# Designing a nanobody against a Roseobacteraceae response regulator

The target is a response regulator from Roseobacteraceae.

Target sequence: MEAEKTTAARPSRPLVLVVDDEALLAMELEMVLDEAGFEVLGPAGSVSDALALIGGEHIDAAVLDVNLHDERSDDIADSLEACDVPFVFLTGHTREALPERHRHRPLIAKPFRESELLGHINSLVAQRSEQVS

Starting nanobody, numbered sequentially: EVQLVESGGGLVQAGESLRLSCAASGSIADILFAGWYRQPPGKQREGVAAISRDGRPKYAESVKGRFAISKANAKNTVYLQMNSLRPEDTAVYYCKVSLDGRDYWGQGTQVTVSS

Predicted complex (target, then binder):
């Protein structure tokens, strides 16, 4: 019996986690990423939802738009780091508002430009591919 | 630069309908998305509905099933159909368009729903 039923989804598209508690902005991010050939995980609108997704999926890159003054949003960034998932912050704040341990991460100012977002995501996905190869 | 002008607001009784229009000075076919936000008296502006480039809508939970967003690219206009209006829907309604990393906002139209 050599026929194997291929029911497992092979990601033909890199999987990008979106964390954003603003539903309309999360939709905007999802639309841009989907049109560019990425599969979107989430969007997750809470810290607990985001942490659950990180633990359950192989993620190629992430975009984080959470309240930078919330200690639990640091948990999301820490979890992504622990899983070696590269990520970019999307924020209306400056880099100095990031926790020091994540201040080196890429940052996109709101409102985002499509070309800037995709440039960062492509770079992150390439970085992730080298990690797991 | 894109300019947005909202119209269609007014005073209505609870249970009635209104249709808001947002006319853009330029093409809206290539936008990332368009949306409606509202600012109730004494409260922060909140999202109401958005529509993607491809015409896919999304709604705040409080208006789902009552409001419908659409756009007519040939008319460069975004619409918000508001049915079964409630006093809680009273607000200044703003149109927003996101294009090339920029947000463009209209000046707002008042919607007042009396009981």
């Amino acid at each position: 019996m050599e026929a194997e039923k291929t029911t497992a989804a092979r990601p033909s598209r890199p999987l990008v986690l979106v964390v954003d508690d603003e539903a309309l902005l999360a939709m905007e991010l999802e639309m841009v990423l989907d049109e560019a050939g990425f599969e979107v995980l989430g969007p997750a609108g809470s810290v607990s939802d985001a942490l659950a997704l990180i633990g359950g999926e192989h993620i190629d890159a992430a975009v984080l738009d959470v309240n930078l003054h919330d200690e639990r949003s640091d948990d999301i960034a820490d979890s992504l780091e622990a899983c070696d998932v590269p990520f970019v912050f999307l924020t209306g704040h400056t880099r100095e508002a990031l926790p020091e341990r994540h201040r080196h991460r890429p940052l996109i100012a709101k409102p985002f430009r499509e070309s800037e977002l995709l440039g960062h995501i492509n770079s992150l996905v390439a970085q992730r591919s080298e990690q797991v190869s | 630069e894109v300019q947005l002008v909202e119209s269609g607001g007014g005073l209505v009784q609870a249970g009635e309908s209104l249709r808001l229009s947002c006319a853009a000075s330029g093409s809206i076919a290539d936008i990332l998305f368009a949306g409606w936000y509202r600012q109730p008296p004494g409260k922060q502006r909140e999202g109401v509905a958005a529509i993607s480039r491809d015409g896919r809508p999304k709604y705040a939970e409080s208006v789902k099933g009552r409001f419908a967003i659409s756009k007519a690219n040939a008319k460069n206009t975004v619409y918000l159909q508001m049915n079964s209006l409630r006093p809680e829907d009273t607000a200044v309604y703003y149109c927003k368009v996101s294009l090339d990393g920029r947000d463009y906002w209209g000046q707002g139209t008042q919607v007042t729903v009396s009981s």

Every structure and binding outcome here is computed rather than measured.

## CDR2 and the helix around Glu35

Trial 1. Does the model judge Leu32Phe + Asp54Glu a help, a hindrance or neither?

Result: Neither, so the starting design remains the baseline, the best design so far. In CDR1, Phe32 keeps leucine's contact with target Val32 but trades Glu28 and Glu114 for Phe112. In CDR2, Glu54 still puts a negative charge beside target Glu35.

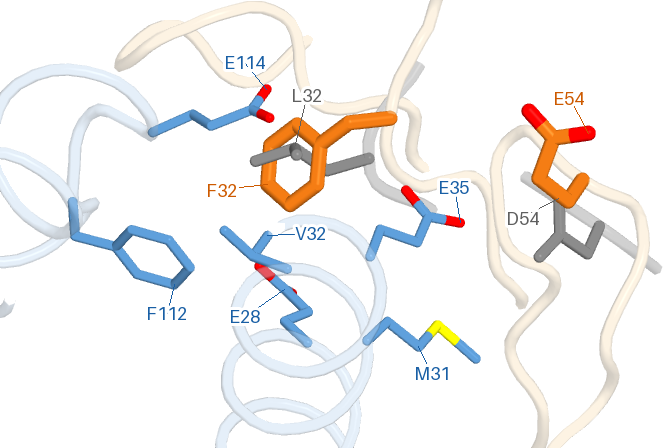
Leu32Phe + Asp54Glu near target Glu28, Val32, Glu35, Phe112 and Glu114, with old side chains gray, new ones orange and target residues blue. In every panel, a dashed line is a polar contact in that particular model; the description keeps to bonds found in a majority of the models.

Trial 2. Is Asp54Arg + Arg56Ser predicted to make the binder stick better?

Result: Yes, and it becomes the baseline. Arg54 rests against target Glu35, while Ser56 gives up arginine's salt bridge to target Asp34 and hydrogen-bonds to Glu35. Binder Tyr37, Ala50 and Lys58 also gain contacts. Relieving charge repulsion plausibly helps, though neither replacement is tested alone.

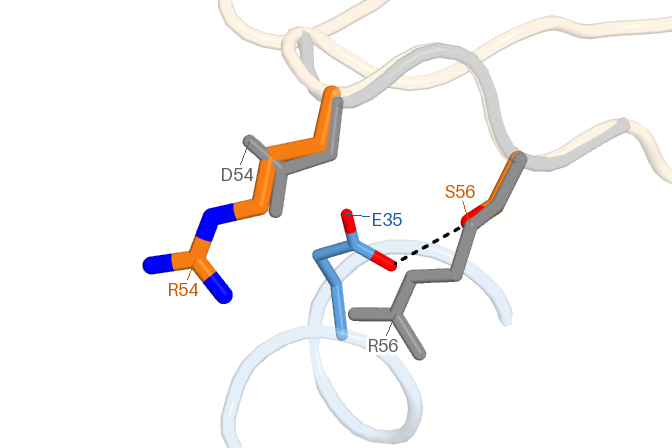
Asp54Arg + Arg56Ser beside target Glu35, with the old binder overlaid on the new pose.

Trial 3. Which prediction fits Ser56Asn: stronger binder, weaker binder or no change?

Result: No real change, so the baseline stays. Asparagine hydrogen-bonds to target Glu35 as serine does, suggesting that either small polar side chain can serve.

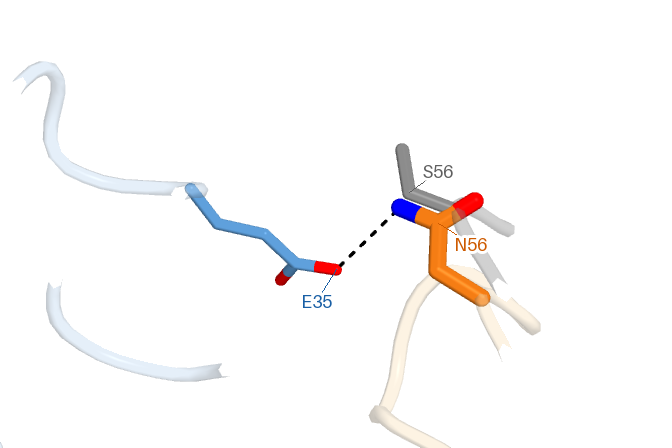
Ser56Asn beside target Glu35.

## The CDR loops and the target's Pro111 to Glu114 stretch

Trial 4. What is the computed verdict on Ser56Asn + Leu99Glu?

Result: A help, and both carry forward. Asn56 keeps the bond to target Glu35. Since that replacement alone is neutral, the gain points to Glu99 in CDR3, perhaps in combination with it.

Neither Leu99 nor Glu99 touches the target steadily, so the effect may be indirect. Binder Phe33 and Lys96 now meet target Leu24, and binder Asp100 meets Arg113, while binder Leu32 and Tyr37 lose contacts.

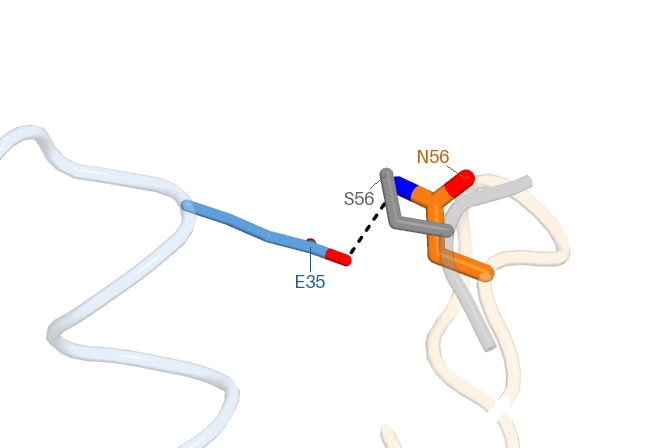
Ser56Asn, from the paired replacement, beside target Glu35.

Trial 5. Does Ala29Ser + Pro57Thr + Tyr59Ile improve modelled binding?

Result: No, it stays roughly level, and the baseline holds. These positions are peripheral. Residue 29 in CDR1 has no steady contact either way. In CDR2, residue 57 still grazes target Met31, and Ile59 loses only tyrosine's faint touch on Met27.

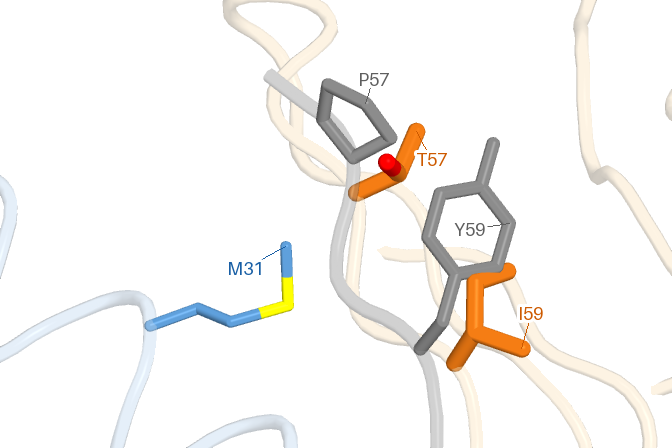
Pro57Thr and Tyr59Ile near target Met31.

Trial 6. Is Gly101Ser predicted to give a stronger binder, a weaker one or no change?

Result: A much weaker binder, so it is dropped. Gly101 in CDR3 makes a backbone-to-backbone hydrogen bond with target Phe112. Serine lies against Arg113 instead, and binder Lys58 loses target Met27. Glycine probably permits a close approach or backbone shape that serine disrupts.

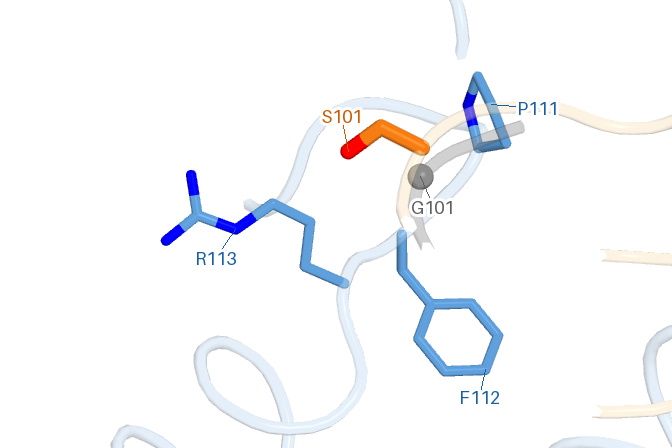
Gly101Ser beside target Pro111, Phe112 and Arg113.

Trial 7. In the model, does Ala29Ser + Leu32Phe + Pro57Thr help, hinder or do neither?

Result: It helps, giving a new baseline. Phe32 presses against target Glu114, which leucine only brushes. Ser29 still lacks steady contact, and Thr57 still grazes target Met31. Binder Arg53 loses its salt bridge to Glu114, and Lys58 its contact with Met27. All three replacements appear in earlier neutral combinations, so none can take the credit alone.

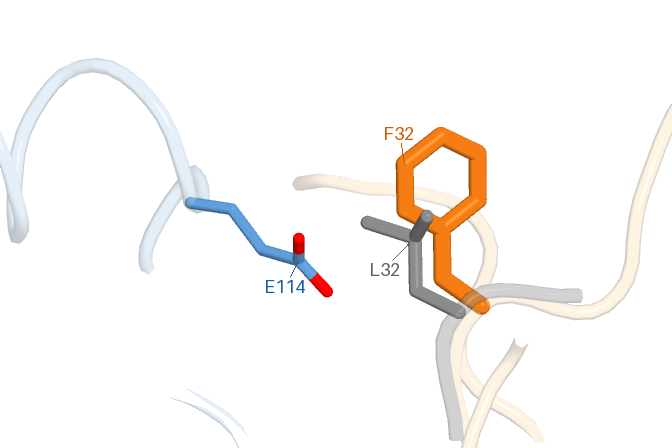
Leu32Phe beside target Glu114.

Trial 8. Should Ile31Ser be expected to tighten binding?

Result: Yes, predicted binding improves, and Ser31 joins the baseline. Neither side chain at this CDR1 position contacts the target steadily. Elsewhere, binder Arg54 gains salt bridges to target Glu35 and Glu114, and Ser98 hydrogen-bonds to Glu28, while Phe32 loses Glu114 and Phe33 loses Met31. The smaller residue may let the loops settle into better polar contacts.

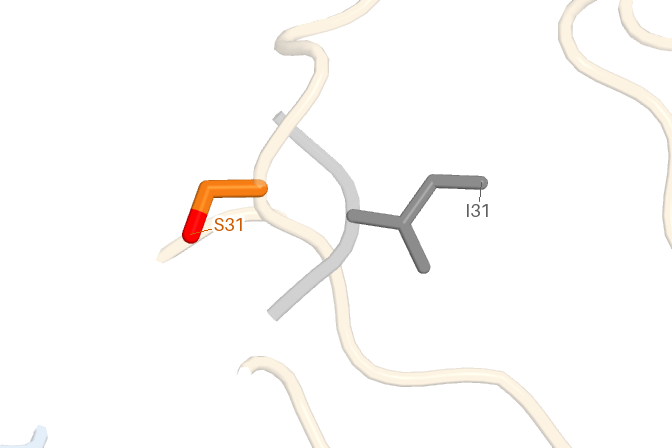
Ile31Ser, with no target residue close enough to draw.

## The helical face and the Arg113 loop

Trial 9. Where does the model sort Gly35Asp + Lys96Gly + Asp100Glu: stronger, weaker or unchanged?

Result: Much weaker, and the baseline stays. No reliable pose emerges, so only the old contacts are known. Gly35 in CDR1 skims target Leu24. In CDR3, Lys96 lies against Leu24 and pairs with Glu28, while Asp100 forms a salt bridge with Arg113 and backbone-mediated hydrogen bonds with Arg113 and Glu114. Removing a positive charge and adding a negative one near this acidic helix is a plausible cause.

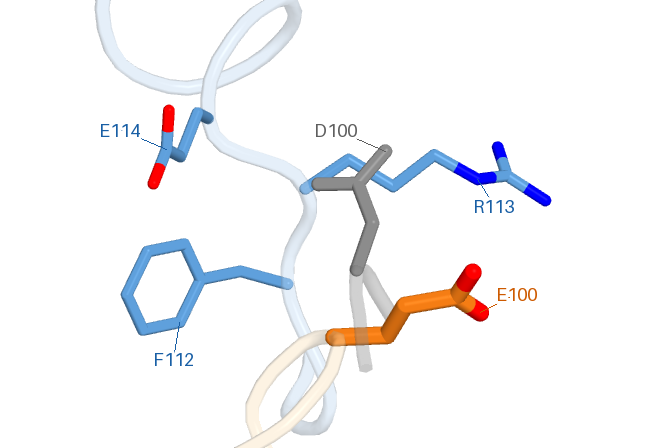
Asp100Glu with target Phe112, Arg113 and Glu114.

Trial 10. Is Ser52His a predicted help, hindrance or neither?

Result: A large hindrance, so serine stays. In CDR2, histidine keeps serine's hydrogen bond to target Glu35 and adds packing against Met31, Val32 and Glu35. Binder Phe32 gains contacts too, but Arg54 loses its salt bridge to Glu114. The larger ring may disturb the surrounding fit despite touching more of the target.

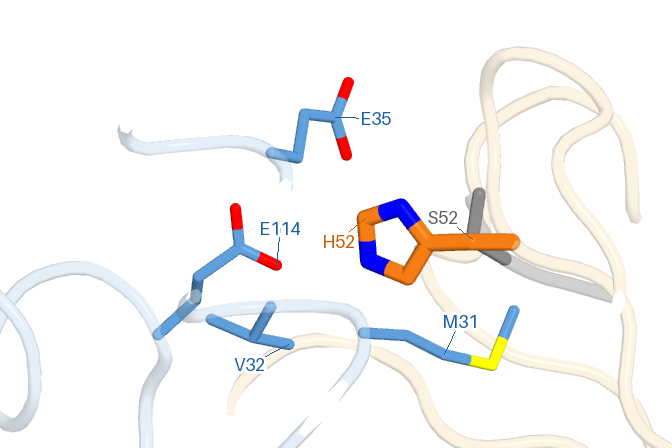
Ser52His among target Met31, Val32, Glu35 and Glu114.

Trial 11. Does Lys96Asp + Asp100Tyr strengthen computed binding?

Result: No, it makes it far worse, and both are discarded. The model cannot place the binder with confidence. Asp96 puts a negative charge where lysine pairs with target Glu28, and Tyr100 removes the charge that pairs with Arg113. Either could be responsible.

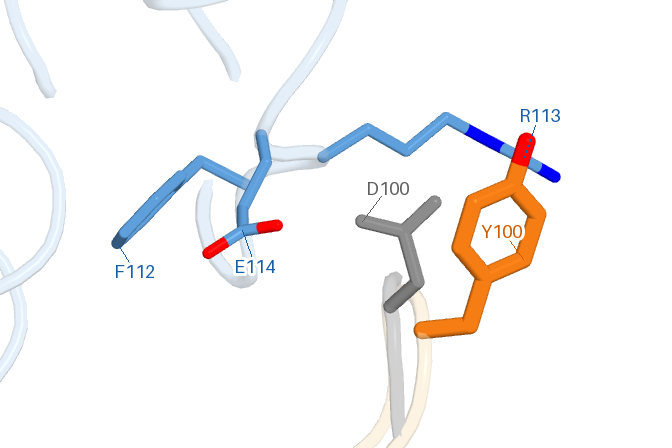
Asp100Tyr with target Phe112, Arg113 and Glu114.

Trial 12. Stronger, weaker or no change: what is predicted for Ser52Trp + Lys96Arg?

Result: Far weaker, leaving the baseline in place. Again there is no trustworthy pose. Arginine keeps the charge that lysine offers target Glu28, though its shape differs. Tryptophan replaces the small serine bonded to Glu35, which, like the histidine result, suggests limited room. The two effects cannot be separated.

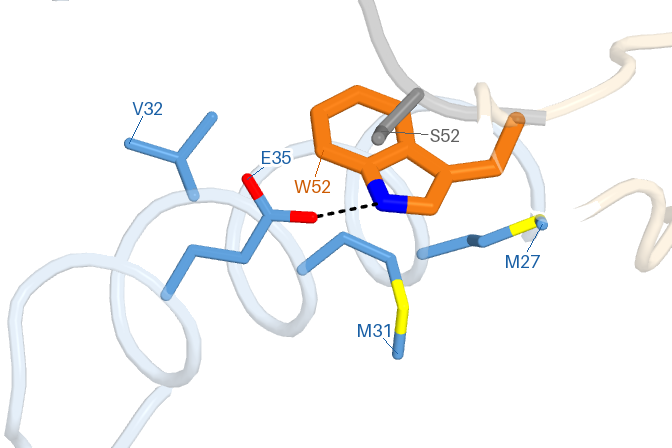
Ser52Trp with target Met27, Met31, Val32 and Glu35.

Trial 13. Is Gly35Leu expected to help, hinder or make no difference?

Result: It hinders predicted binding badly, so glycine stays. Where glycine only skims target Leu24, leucine packs against Leu24 and Glu28, and the pose shifts. Binder Phe33 loses target Leu24 and gains Val32, and Arg54 loses its salt bridges. The added bulk seems to push the binder out of position.

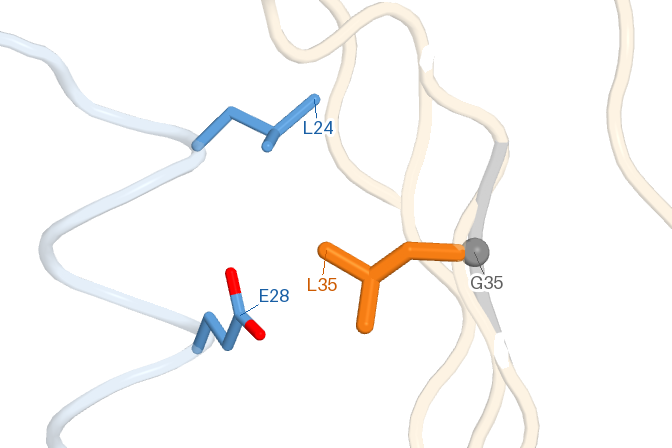
Gly35Leu beside target Leu24 and Glu28, with the old binder overlaid on the new pose.

## Charged contacts in CDR2 and CDR3

Trial 14. Does the model have the binder sticking better with Lys58Ile + Gly101Asp + Asp103Tyr?

Result: No, far worse, and the baseline holds. The pose is too uncertain to read. In the baseline, Lys58 lies along target Met27, Glu30 and Met31 and pairs with Glu30, a salt bridge isoleucine cannot make. Gly101 bonds to target Phe112, and Asp103 rests on Pro111. Losing glycine is a suspect, given the serine result, but is not isolated here.

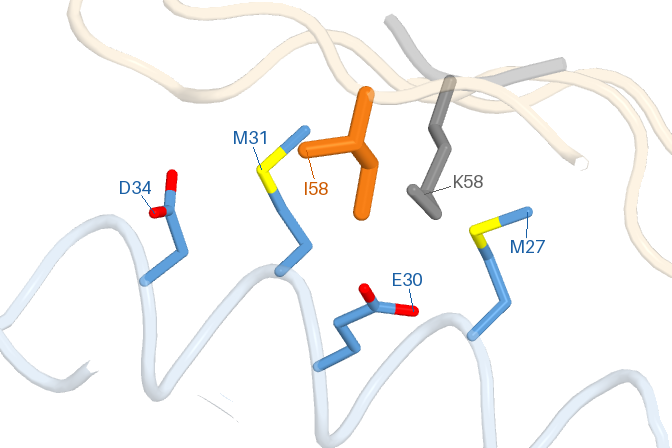
Lys58Ile with target Met27, Glu30, Met31 and Asp34.

Trial 15. Which predicted bin takes Asp100Leu: stronger, weaker or no change?

Result: Weaker by a wide margin, so aspartate stays. Leucine makes no steady contact, giving up the salt bridge and hydrogen bonds at target Arg113 and Glu114. Binder Phe33 also loses Leu24, and the bonds from Ser52 and Arg54 to Glu35 disappear. Asp100 appears to anchor the wider interface.

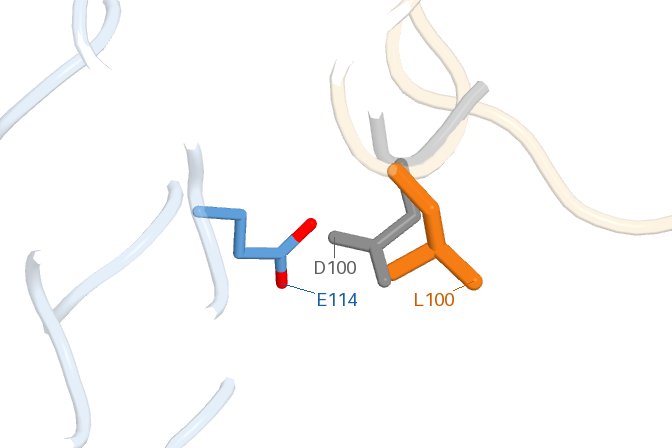
Asp100Leu near target Glu114, with the old binder overlaid on the new pose.

Trial 16. What is the modelled verdict on Ser31Ala + Arg54Leu + Asp103Tyr?

Result: A hindrance, so none is kept. Residue 31 still has no steady contact, and Tyr103 rests on target Pro111 as aspartate does. Leu54 keeps the packing on target Glu35 but loses arginine's salt bridges to Glu35 and Glu114, the likeliest explanation, though not an isolated one.

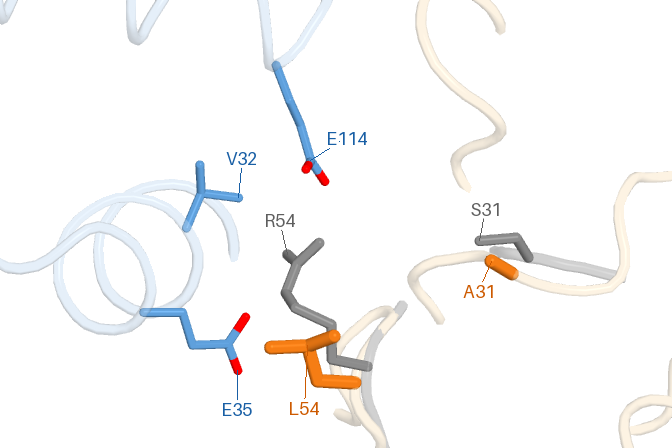
Arg54Leu and Ser31Ala with target Val32, Glu35 and Glu114.

## The whole interface

The best design comes from trial 8 and carries Ala29Ser + Ile31Ser + Leu32Phe + Asp54Arg + Arg56Asn + Pro57Thr + Leu99Glu. It is predicted to bind far better than the start, with a confidently modelled interface.

Final sequence: EVQLVESGGGLVQAGESLRLSCAASGSISDSFFAGWYRQPPGKQREGVAAISRRGNTKYAESVKGRFAISKANAKNTVYLQMNSLRPEDTAVYYCKVSEDGRDYWGQGTQVTVSS

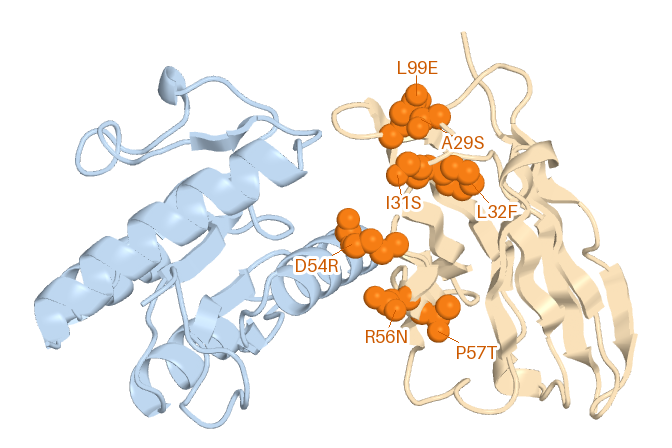
The final complex, with the target pale blue, the binder pale orange and side chains that differ from the start as orange spheres.

The predictions favor positive side chains facing the target's glutamates: Arg54 for Glu35 and Glu114, Lys58 for Glu30, and Lys96 for Glu28. Small polar residues add hydrogen bonds, with Ser52 and either serine or asparagine at 56 reaching Glu35, and Ser98 reaching Glu28. Binder Phe33 covers target Leu24, Arg53 rests on Glu114, and framework Gln44 bonds to His69.

Against the target's loop, the predictions favor Asp100 for Arg113 and Gly101 for the backbone of Phe112, with Asp103 resting on Pro111. They also favor Ser31 and Glu99, although neither makes steady contact.

They argue against bulk at binder positions 35 and 52, a side chain at 101, and removing the charges that pair with the target. On this surface, extra packing does not appear to make up for lost salt bridges and hydrogen bonds.